The target is cytidine deaminase from Sphingopyxis.

Target sequence: MTDARDALIAAARDAASRAYAPYSGYHVGAALLLDNGDVVTGANVENASYGLTLCAETAAIAKIANEGWIDRLAEVAIVGGRPDGDALIGSEPVHPCGRCRQILNEAAERSRADIWVHCASGDGTSIATYRLSELLPAAFGPKDLGLITD

Starting nanobody binder, numbered sequentially along the chain: QVQLQESGGGLVQAGSSLRLACAATGSFDNIIEMGWYRQAPGKQRGMVAIIDSMGFRDYADSVKGRFTISRDNAKNTVYLQMNSLKPEDTATYYCHAVELRRGGIINPLGSYWGQGTQVTVSS

Folding the sequences together gives this model.
Amino acid sequence: MTDARDALIAAARDAASRAYAPYSGYHVGAALLLDNGDVVTGANVENASYGLTLCAETAAIAKIANEGWIDRLAEVAIVGGRPDGDALIGSEPVHPCGRCRQILNEAAERSRADIWVHCASGDGTSIATYRLSELLPAAFGPKDLGLITD
Amino acid sequence: QVQLQESGGGLVQAGSSLRLACAATGSFDNIIEMGWYRQAPGKQRGMVAIIDSMGFRDYADSVKGRFTISRDNAKNTVYLQMNSLKPEDTATYYCHAVELRRGGIINPLGSYWGQGTQVTVSS
């Protein structure tokens, strides 16, 4: 697990280099691992109206949803920090916000999986790994509205 | 495909230094991680040091403080400076690279290995 997790975290850290974050300077990347081994990445997209900012996880989930792959999610890695030259700095793991936990839950329920969520610091010194149900207990989702049966 | 070319191995006395280099060449998009692994006879291959595209570095406990990994991103080349070598460091050292293809919705990960270079440290 550690080698595959490490590669997914590296993909998320690399994705952070493509963030559009001119207002905060804080870059976040996300990497989704699909059940067939494919990876889909995203990075945050800020807006002058701060409430319209898209999280990295949302950007990545939008890609798989539009491709019809929302039911294939297995794992997620999230990395964030401030750029300093060719590196990201920051020693605390970046966790998904509540909105992004809900967005991940939509895909996790459709995928019939309590997915792994790997949260890593920008400088790589800290990694925290969770089941999504630990981050969003008693979640409201597709099961509650009858979309997922049997 | 990524091709990895290792150099810098050899036979040295304990306490000496060596510098390994590994260049990624061939047809590839983005090399997001490179590193060194080693395998002694009768042992499993183990991580020695890795460095990713955003400066994250990690080392095996047995080499911390003695080995330093660095990367020239423009040349897609990784270096391993090995100081204060011990007989226990004797192994075949393999370069490893992870490619992430960024040109589409899917970003496939590729894992590539070099052929290995022998490092022998005599007592």
């Amino acid at each position: 697990m550690t080698d595959a997790r490490d590669a997914l975290i590296a993909a998320a850290r690399d994705a952070a280099s493509r963030a559009y974050a001119p207002y905060s300077g804080y870059h976040v990347g996300a990497a989704l691992l699909l059940d067939n081994g494919d990876v889909v990445t995203g990075a945050n997209v800020e807006n002058a109206s701060y409430g319209l900012t898209l999280c990295a996880e949302t950007a990545a989930i939008a890609k798989i949803a539009n491709e019809g792959w929302i039911d294939r999610l297995a794992e997620v890695a999230i990395v964030g920090g401030r750029p300093d030259g060719d590196a990201l700095i920051g020693s605390e793991p970046v966790h998904p916000c509540g909105r992004c936990r809900q967005i991940l839950n939509e895909a996790a329920e459709r995928s019939r999986a309590d997915i792994w969520v790997h949260c890593a610091s920008g400088d790589g010194t800290s990694i925290a790994t969770y089941r999504l149900s630990e981050l969003l207990p008693a979640a409201f989702g597709p099961k509650d509205l009858g979309l997922i049966t049997d | 495909q990524v091709q990895l070319q290792e150099s810098g191995g050899g036979l040295v006395q304990a306490g000496s230094s060596l510098r390994l280099a590994c260049a990624a060449t061939g047809s590839f998009d983005n090399i997001i991680e490179m590193g060194w692994y080693r395998q002694a006879p009768g042992k499993q291959r183990g991580m020695v040091a890795i460095i990713d595209s955003m400066g994250f570095r990690d080392y095996a406990d047995s080499v911390k403080g003695r080995f330093t990994i660095s990367r020239d991103n423009a040349k897609n080349t990784v270096y391993l400076q090995m100081n204060s070598l011990k007989p226990e460091d004797t192994a075949t050292y393999y370069c490893h690279a992870v490619e992430l293809r960024r040109g589409g919705i899917i970003n496939p990960l590729g894992s590539y290995w070099g052929q290995g270079t022998q490092v022998t440290v005599s007592s």

All structures and binding effects described here come from computation, not from measurement.

Round 1 tests I32R+I105F, and the variant is predicted to perform far worse against the target than the starting design. The binder's I32, in CDR1, rests against target A10, A11 and D14, while I105, in CDR3, lies on target E67 and W69. The variant cannot be placed reliably, so its contacts are unknown. Either larger side chain may crowd the interface. The starting design remains the running best.

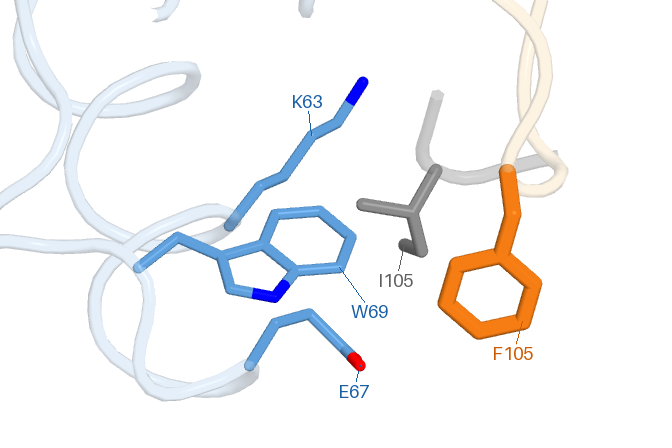
I105F is shown near target K63, E67 and W69, with the variant overlaid on the earlier pose, the old side chain gray, the new one orange and target residues blue. In every panel, a dashed line is a polar contact in that particular model; the discussion ignores those that don't recur across predictions.

When F56A+N107G is modeled in round 2, the complex is stabilized. In CDR2, alanine keeps the contact with target R13 but gives up G124. In CDR3, glycine loses the hydrogen bonds to target T41 but retains the backbone hydrogen bond with V39. The binder's M54 and L100 gain contacts with target D86 and V39, respectively, although other contacts disappear. Smaller side chains may let the loops settle better. Both substitutions are carried forward.

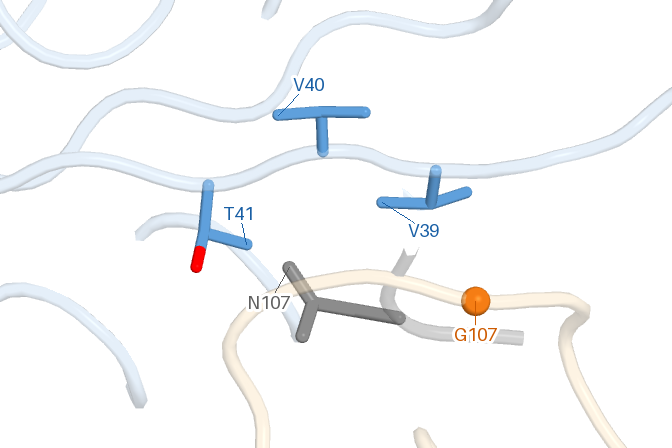
N107G is shown beside target V39, V40 and T41.

In round 3, E33Q+P108R is predicted to favor binding. Proline 108 only grazes target D38, whereas arginine forms a salt bridge with it, lies against G37 and hydrogen-bonds to the backbone of N36. In CDR1, glutamine 33 touches target A10 more lightly than glutamate does, but removes a negative charge near D6. Better charge matching is a plausible explanation, and the pair joins the running best.

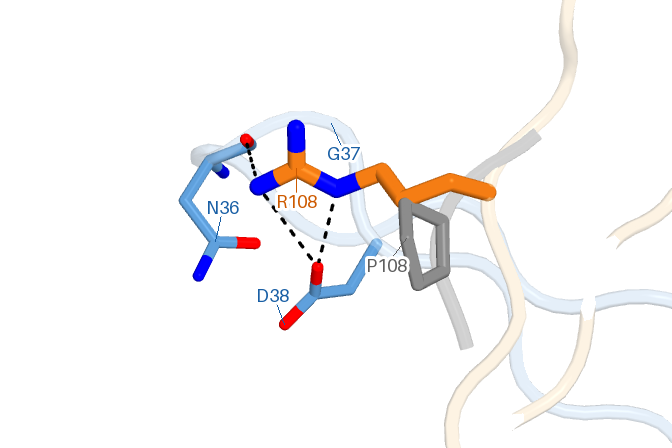
P108R is shown with target N36, G37 and D38.

Round 4 brings G107Q+R108P+L109F, and modeled binding moves downward. Glutamine adds a hydrogen bond to target T41, and phenylalanine extends leucine's contacts with A7 and V39 to L8 and A11. Proline, however, surrenders the D38 salt bridge and the N36 hydrogen bond. That loss may outweigh the gains, and the running best stands.

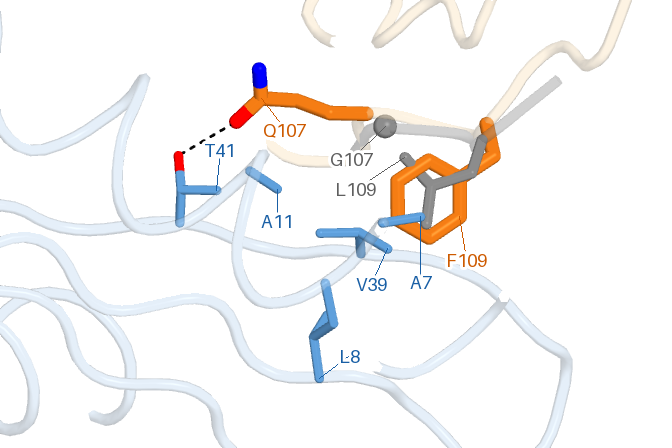
L109F and G107Q are shown with target A7, L8, A11, V39 and T41.

Once R108E+L109N is made in round 5, the binder is expected to grip the target far more loosely than the running best does. Glutamate puts a negative charge beside target D38, replacing attraction with likely repulsion. Polar asparagine only brushes the nonpolar A7 and V39 that leucine covers. Both look chemically mismatched, and neither is kept.

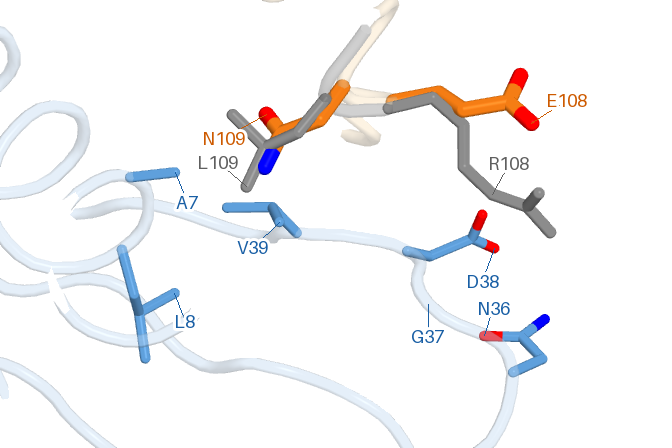
R108E and L109N are shown near target A7, N36, D38 and V39.

The round 6 variant, N30Y+R57L+I105P, is predicted to perform worse than the running best. Tyrosine preserves CDR1's hydrogen bond to target D14, and position 57 stays at the fringe near target D123 and G124. The clearest loss is at 105, where isoleucine lies against target K63, E67 and W69 but proline makes only glancing contact. Proline may also constrain the loop. The variant is dropped.

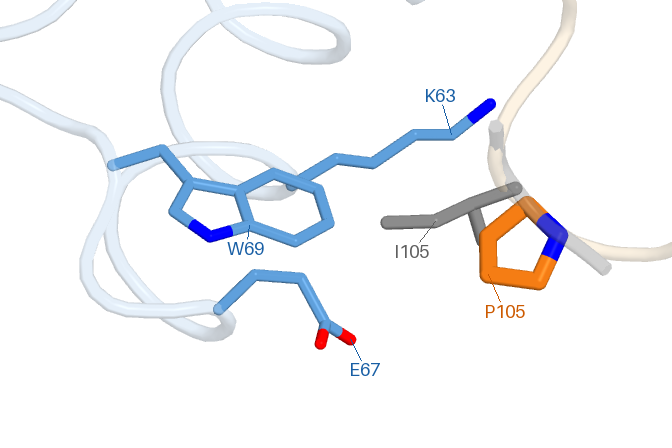
I105P is shown opposite target K63, E67 and W69.

Modeling M54G+G107N in round 7 destabilizes the complex. Methionine reaches from CDR2 across target R13, S17, A87 and L88 and shares a backbone hydrogen bond with L88. Glycine loses nearly all of this, and the neighboring S53 loses its hydrogen bond to target D14. Asparagine's extra contacts with target V39 apparently do not compensate, so the running best is unchanged.

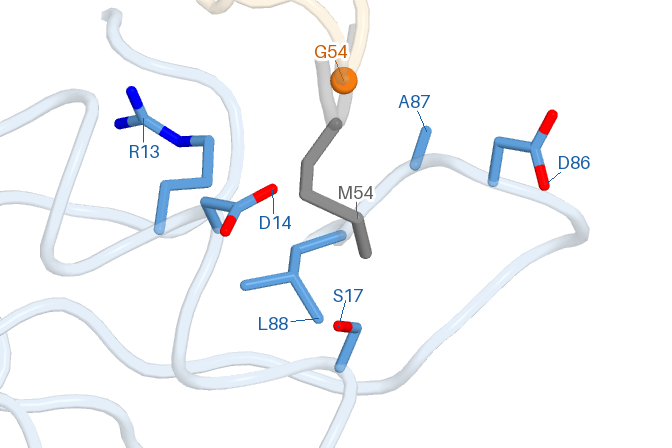
M54G is shown with target R13, S17, A87 and L88.

In round 8, N30R+Q33I+I106L favors binding in the model. Arginine turns a hydrogen bond with target D14 into a salt bridge, despite the like charge of nearby R18. Isoleucine gives target A10 a closer, nonpolar partner, while leucine keeps position 106 against target D38 and W69. The CDR1 changes offer the readiest explanation, though neither is tested alone. All three are carried forward.

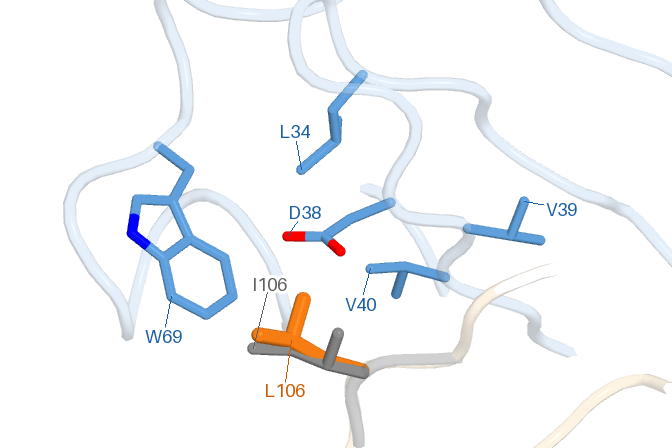
I106L is shown beside target D38 and W69.

After A56G+I105P+L109Y in round 9, modeled binding moves sharply downward. Glycine loosens the contact with target R13, and proline keeps E67 but loses K63 and W69. Tyrosine retains target A7 and V39 and adds a hydrogen bond to the backbone of L8. The reduced packing at 56 and 105 may be responsible, and the variant is discarded.

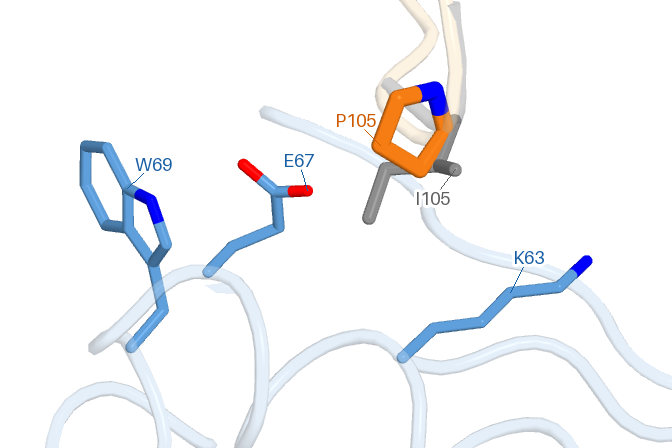
I105P is shown near target K63, E67 and W69.

With S53T+L106H+L109P in round 10, the binder is expected to hold the target more loosely. Threonine preserves the hydrogen bond to target D14, and histidine still meets D38 and W69, albeit with a more polar side chain. Proline loses target A7, and the binder's L100 leaves V39. Thinner cover of this nonpolar patch may explain the decline. The running best is retained.

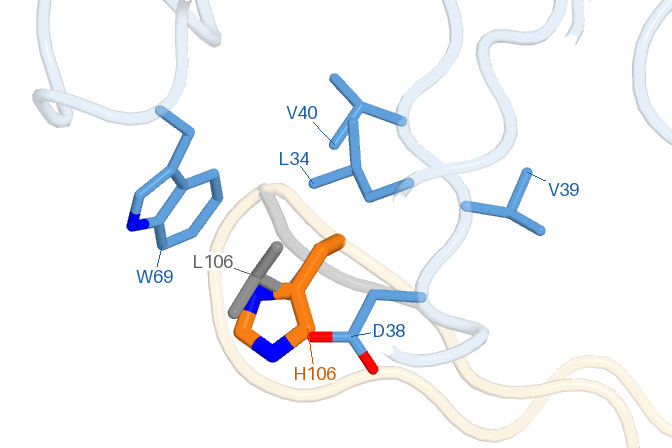
L106H is shown beside target D38 and W69.

Round 11 tests M54K+I105E+R108Y, which is predicted to perform far worse. Lysine keeps only the contact with target R13, itself positively charged, and abandons S17, A87 and L88. Glutamate gains a salt bridge to target K63 but loses E67 and W69. Tyrosine touches target D38 without pairing with its charge. The new salt bridge seems poor payment for these losses, and nothing is kept.

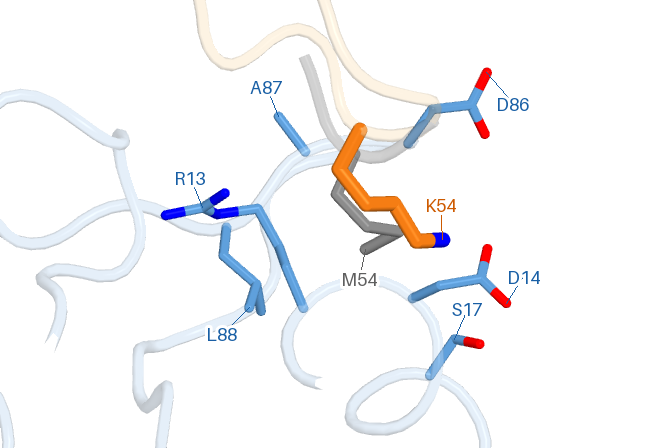
M54K is shown with target R13, S17, A87 and L88.

When S53G+H96N+I105L is modeled in round 12, the complex is strongly destabilized. Glycine removes the hydroxyl that bonds to target D14, and asparagine at the base of CDR3 loses histidine's hydrogen bond to target T2. Leucine retains target K63 and E67 but not W69. The lost hydrogen bonds are plausible causes, and the running best stands.

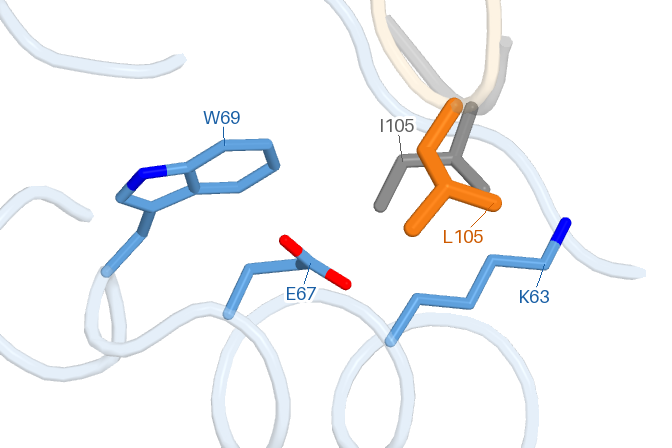
I105L is shown opposite target K63, E67 and W69.

In round 13, I33Y+R57A strongly disfavors predicted binding. Tyrosine keeps target A10 and adds A7, while alanine only skims target D123, where arginine has no lasting contact. These contacts do not explain the drop. The ring may fit poorly, or arginine may support the CDR2 loop. The pair is set aside.

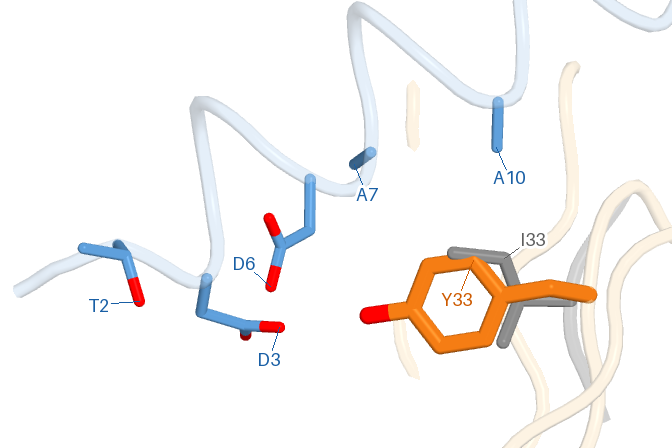
I33Y is shown near target A7 and A10.

Following D52W+A56E+R102E in round 14, modeled binding moves far downward. In the running best, D52 forms a salt bridge with target R13, A56 rests against that same arginine, and R102 sits near the like-charged target R18. The variant has no dependable placement. Tryptophan cannot supply the salt bridge and adds considerable bulk, but the cause remains uncertain. None is carried forward.

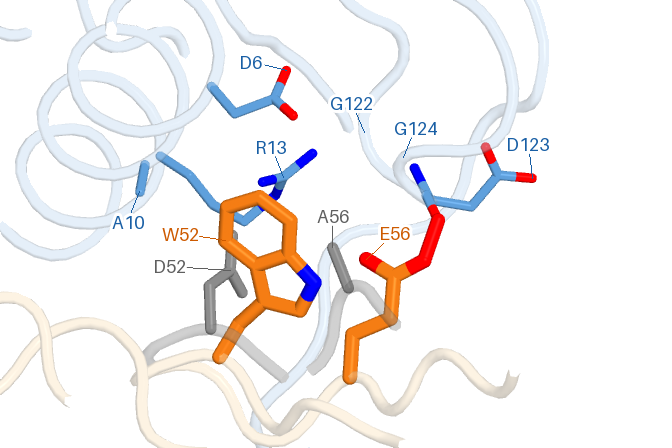
A56E and D52W are shown near target A10, R13 and G124.

Once I33S+G107S+L109D is made in round 15, the binder's expected grip is much looser. Serine 33 loses target A10, while aspartate 109 leaves V39 and scarcely reaches A7. Serine 107 keeps the backbone hydrogen bond with target V39. Small polar or charged groups probably cover this nonpolar surface poorly, and the variant is dropped.

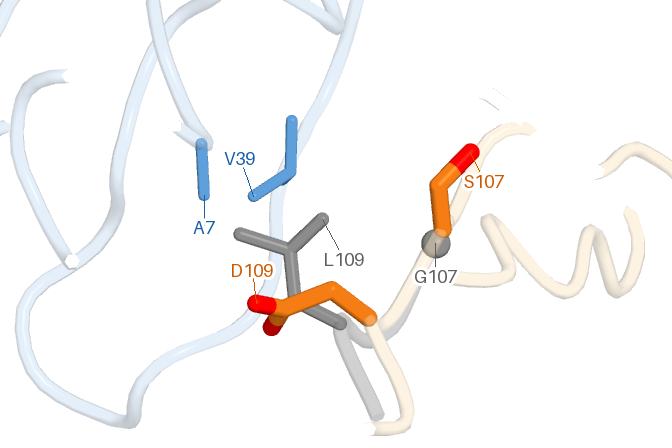
G107S and L109D are shown with target A7 and V39.

The round 16 variant, G55L+L109F+G110Y, is predicted to perform better than the running best. Leucine gives CDR2 new contacts with target D86 and A87, and phenylalanine spreads across target A7, L8, A11 and V39. Position 110 has no lasting target contact before or after. Broader packing probably helps. L109F makes the same contacts in round 4, which suggests that its companions account for that decline. All three are carried forward.

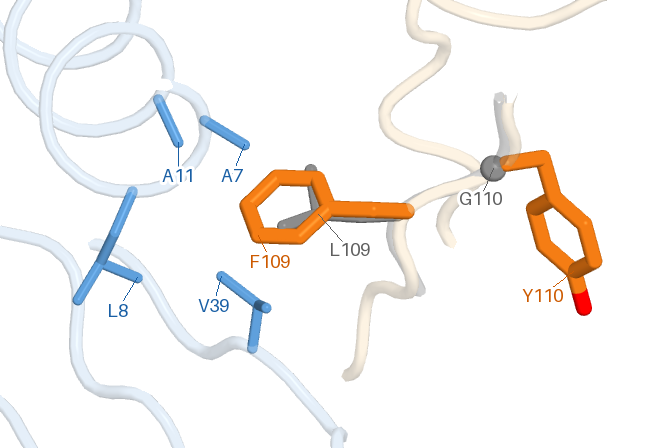
L109F and G110Y are shown with target A7, L8, A11 and V39.

Modeling L100Y+I105M in round 17 leaves the complex essentially unaffected. Tyrosine keeps target V39, adds a hydrogen bond to its backbone and reaches T41. Methionine holds target K63 and E67 but loses W69. The effects may cancel, or each may be small, and the running best stays.

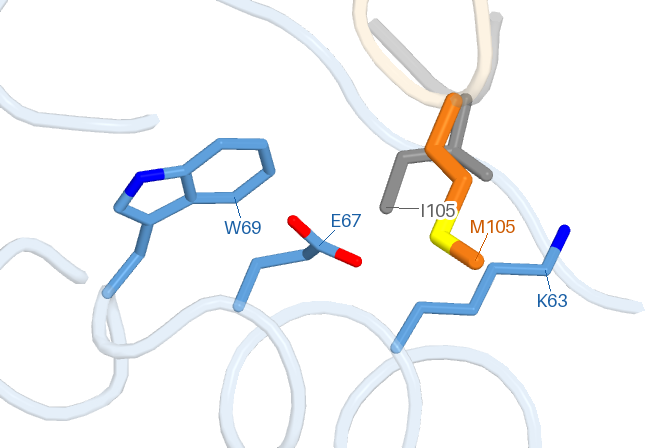
I105M is shown near target K63, E67 and W69.

The overall best is the round 16 design, which carries N30R+E33I+G55L+F56A+I106L+N107G+P108R+L109F+G110Y. It is predicted to bind far better than the starting design, and its interface is modeled with confidence.

Final sequence: QVQLQESGGGLVQAGSSLRLACAATGSFDRIIIMGWYRQAPGKQRGMVAIIDSMLARDYADSVKGRFTISRDNAKNTVYLQMNSLKPEDTATYYCHAVELRRGGILGRFYSYWGQGTQVTVSS

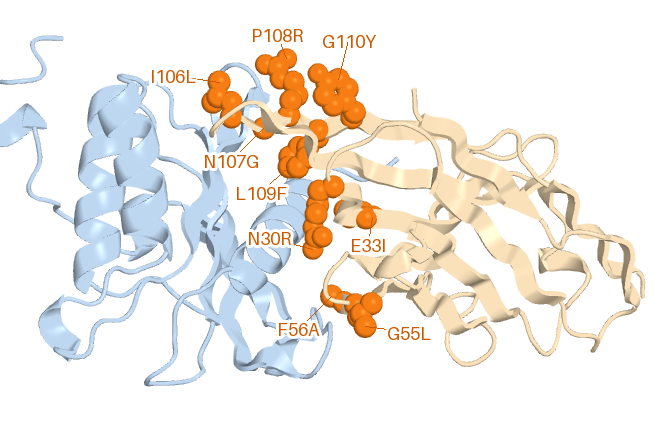
The final complex is shown with the target pale blue, the binder pale orange and the side chains that differ from the start as orange spheres.

The predictions favor nonpolar cover for the target's first helix and neighboring V39, supplied by the binder's I32, I33, L100 and F109. They also favor complementary polar groups: binder R30 and S53 at target D14, binder D52 at target R13, binder R108 at target D38, and binder H96 at target T2.

In CDR2, the favored arrangement is a long, uncharged M54 across target R13, S17 and L88, with leucine at 55 against target D86 and A87 and a small alanine at 56. In CDR3, it is aliphatic side chains at 105 and 106 facing the target's K63, E67, W69 and D38, followed by glycine at 107, whose backbone pairs with target V39.

The predictions argue against a negative charge at binder position 108, small polar or charged residues at 109, proline at 105 or 109, glycine at 53, 54 or 56, and lysine at 54. Bulky replacements at 32, 33 and 52 also appear only in variants with weaker predicted binding. Because every round combines substitutions, these preferences are inferences about individual positions.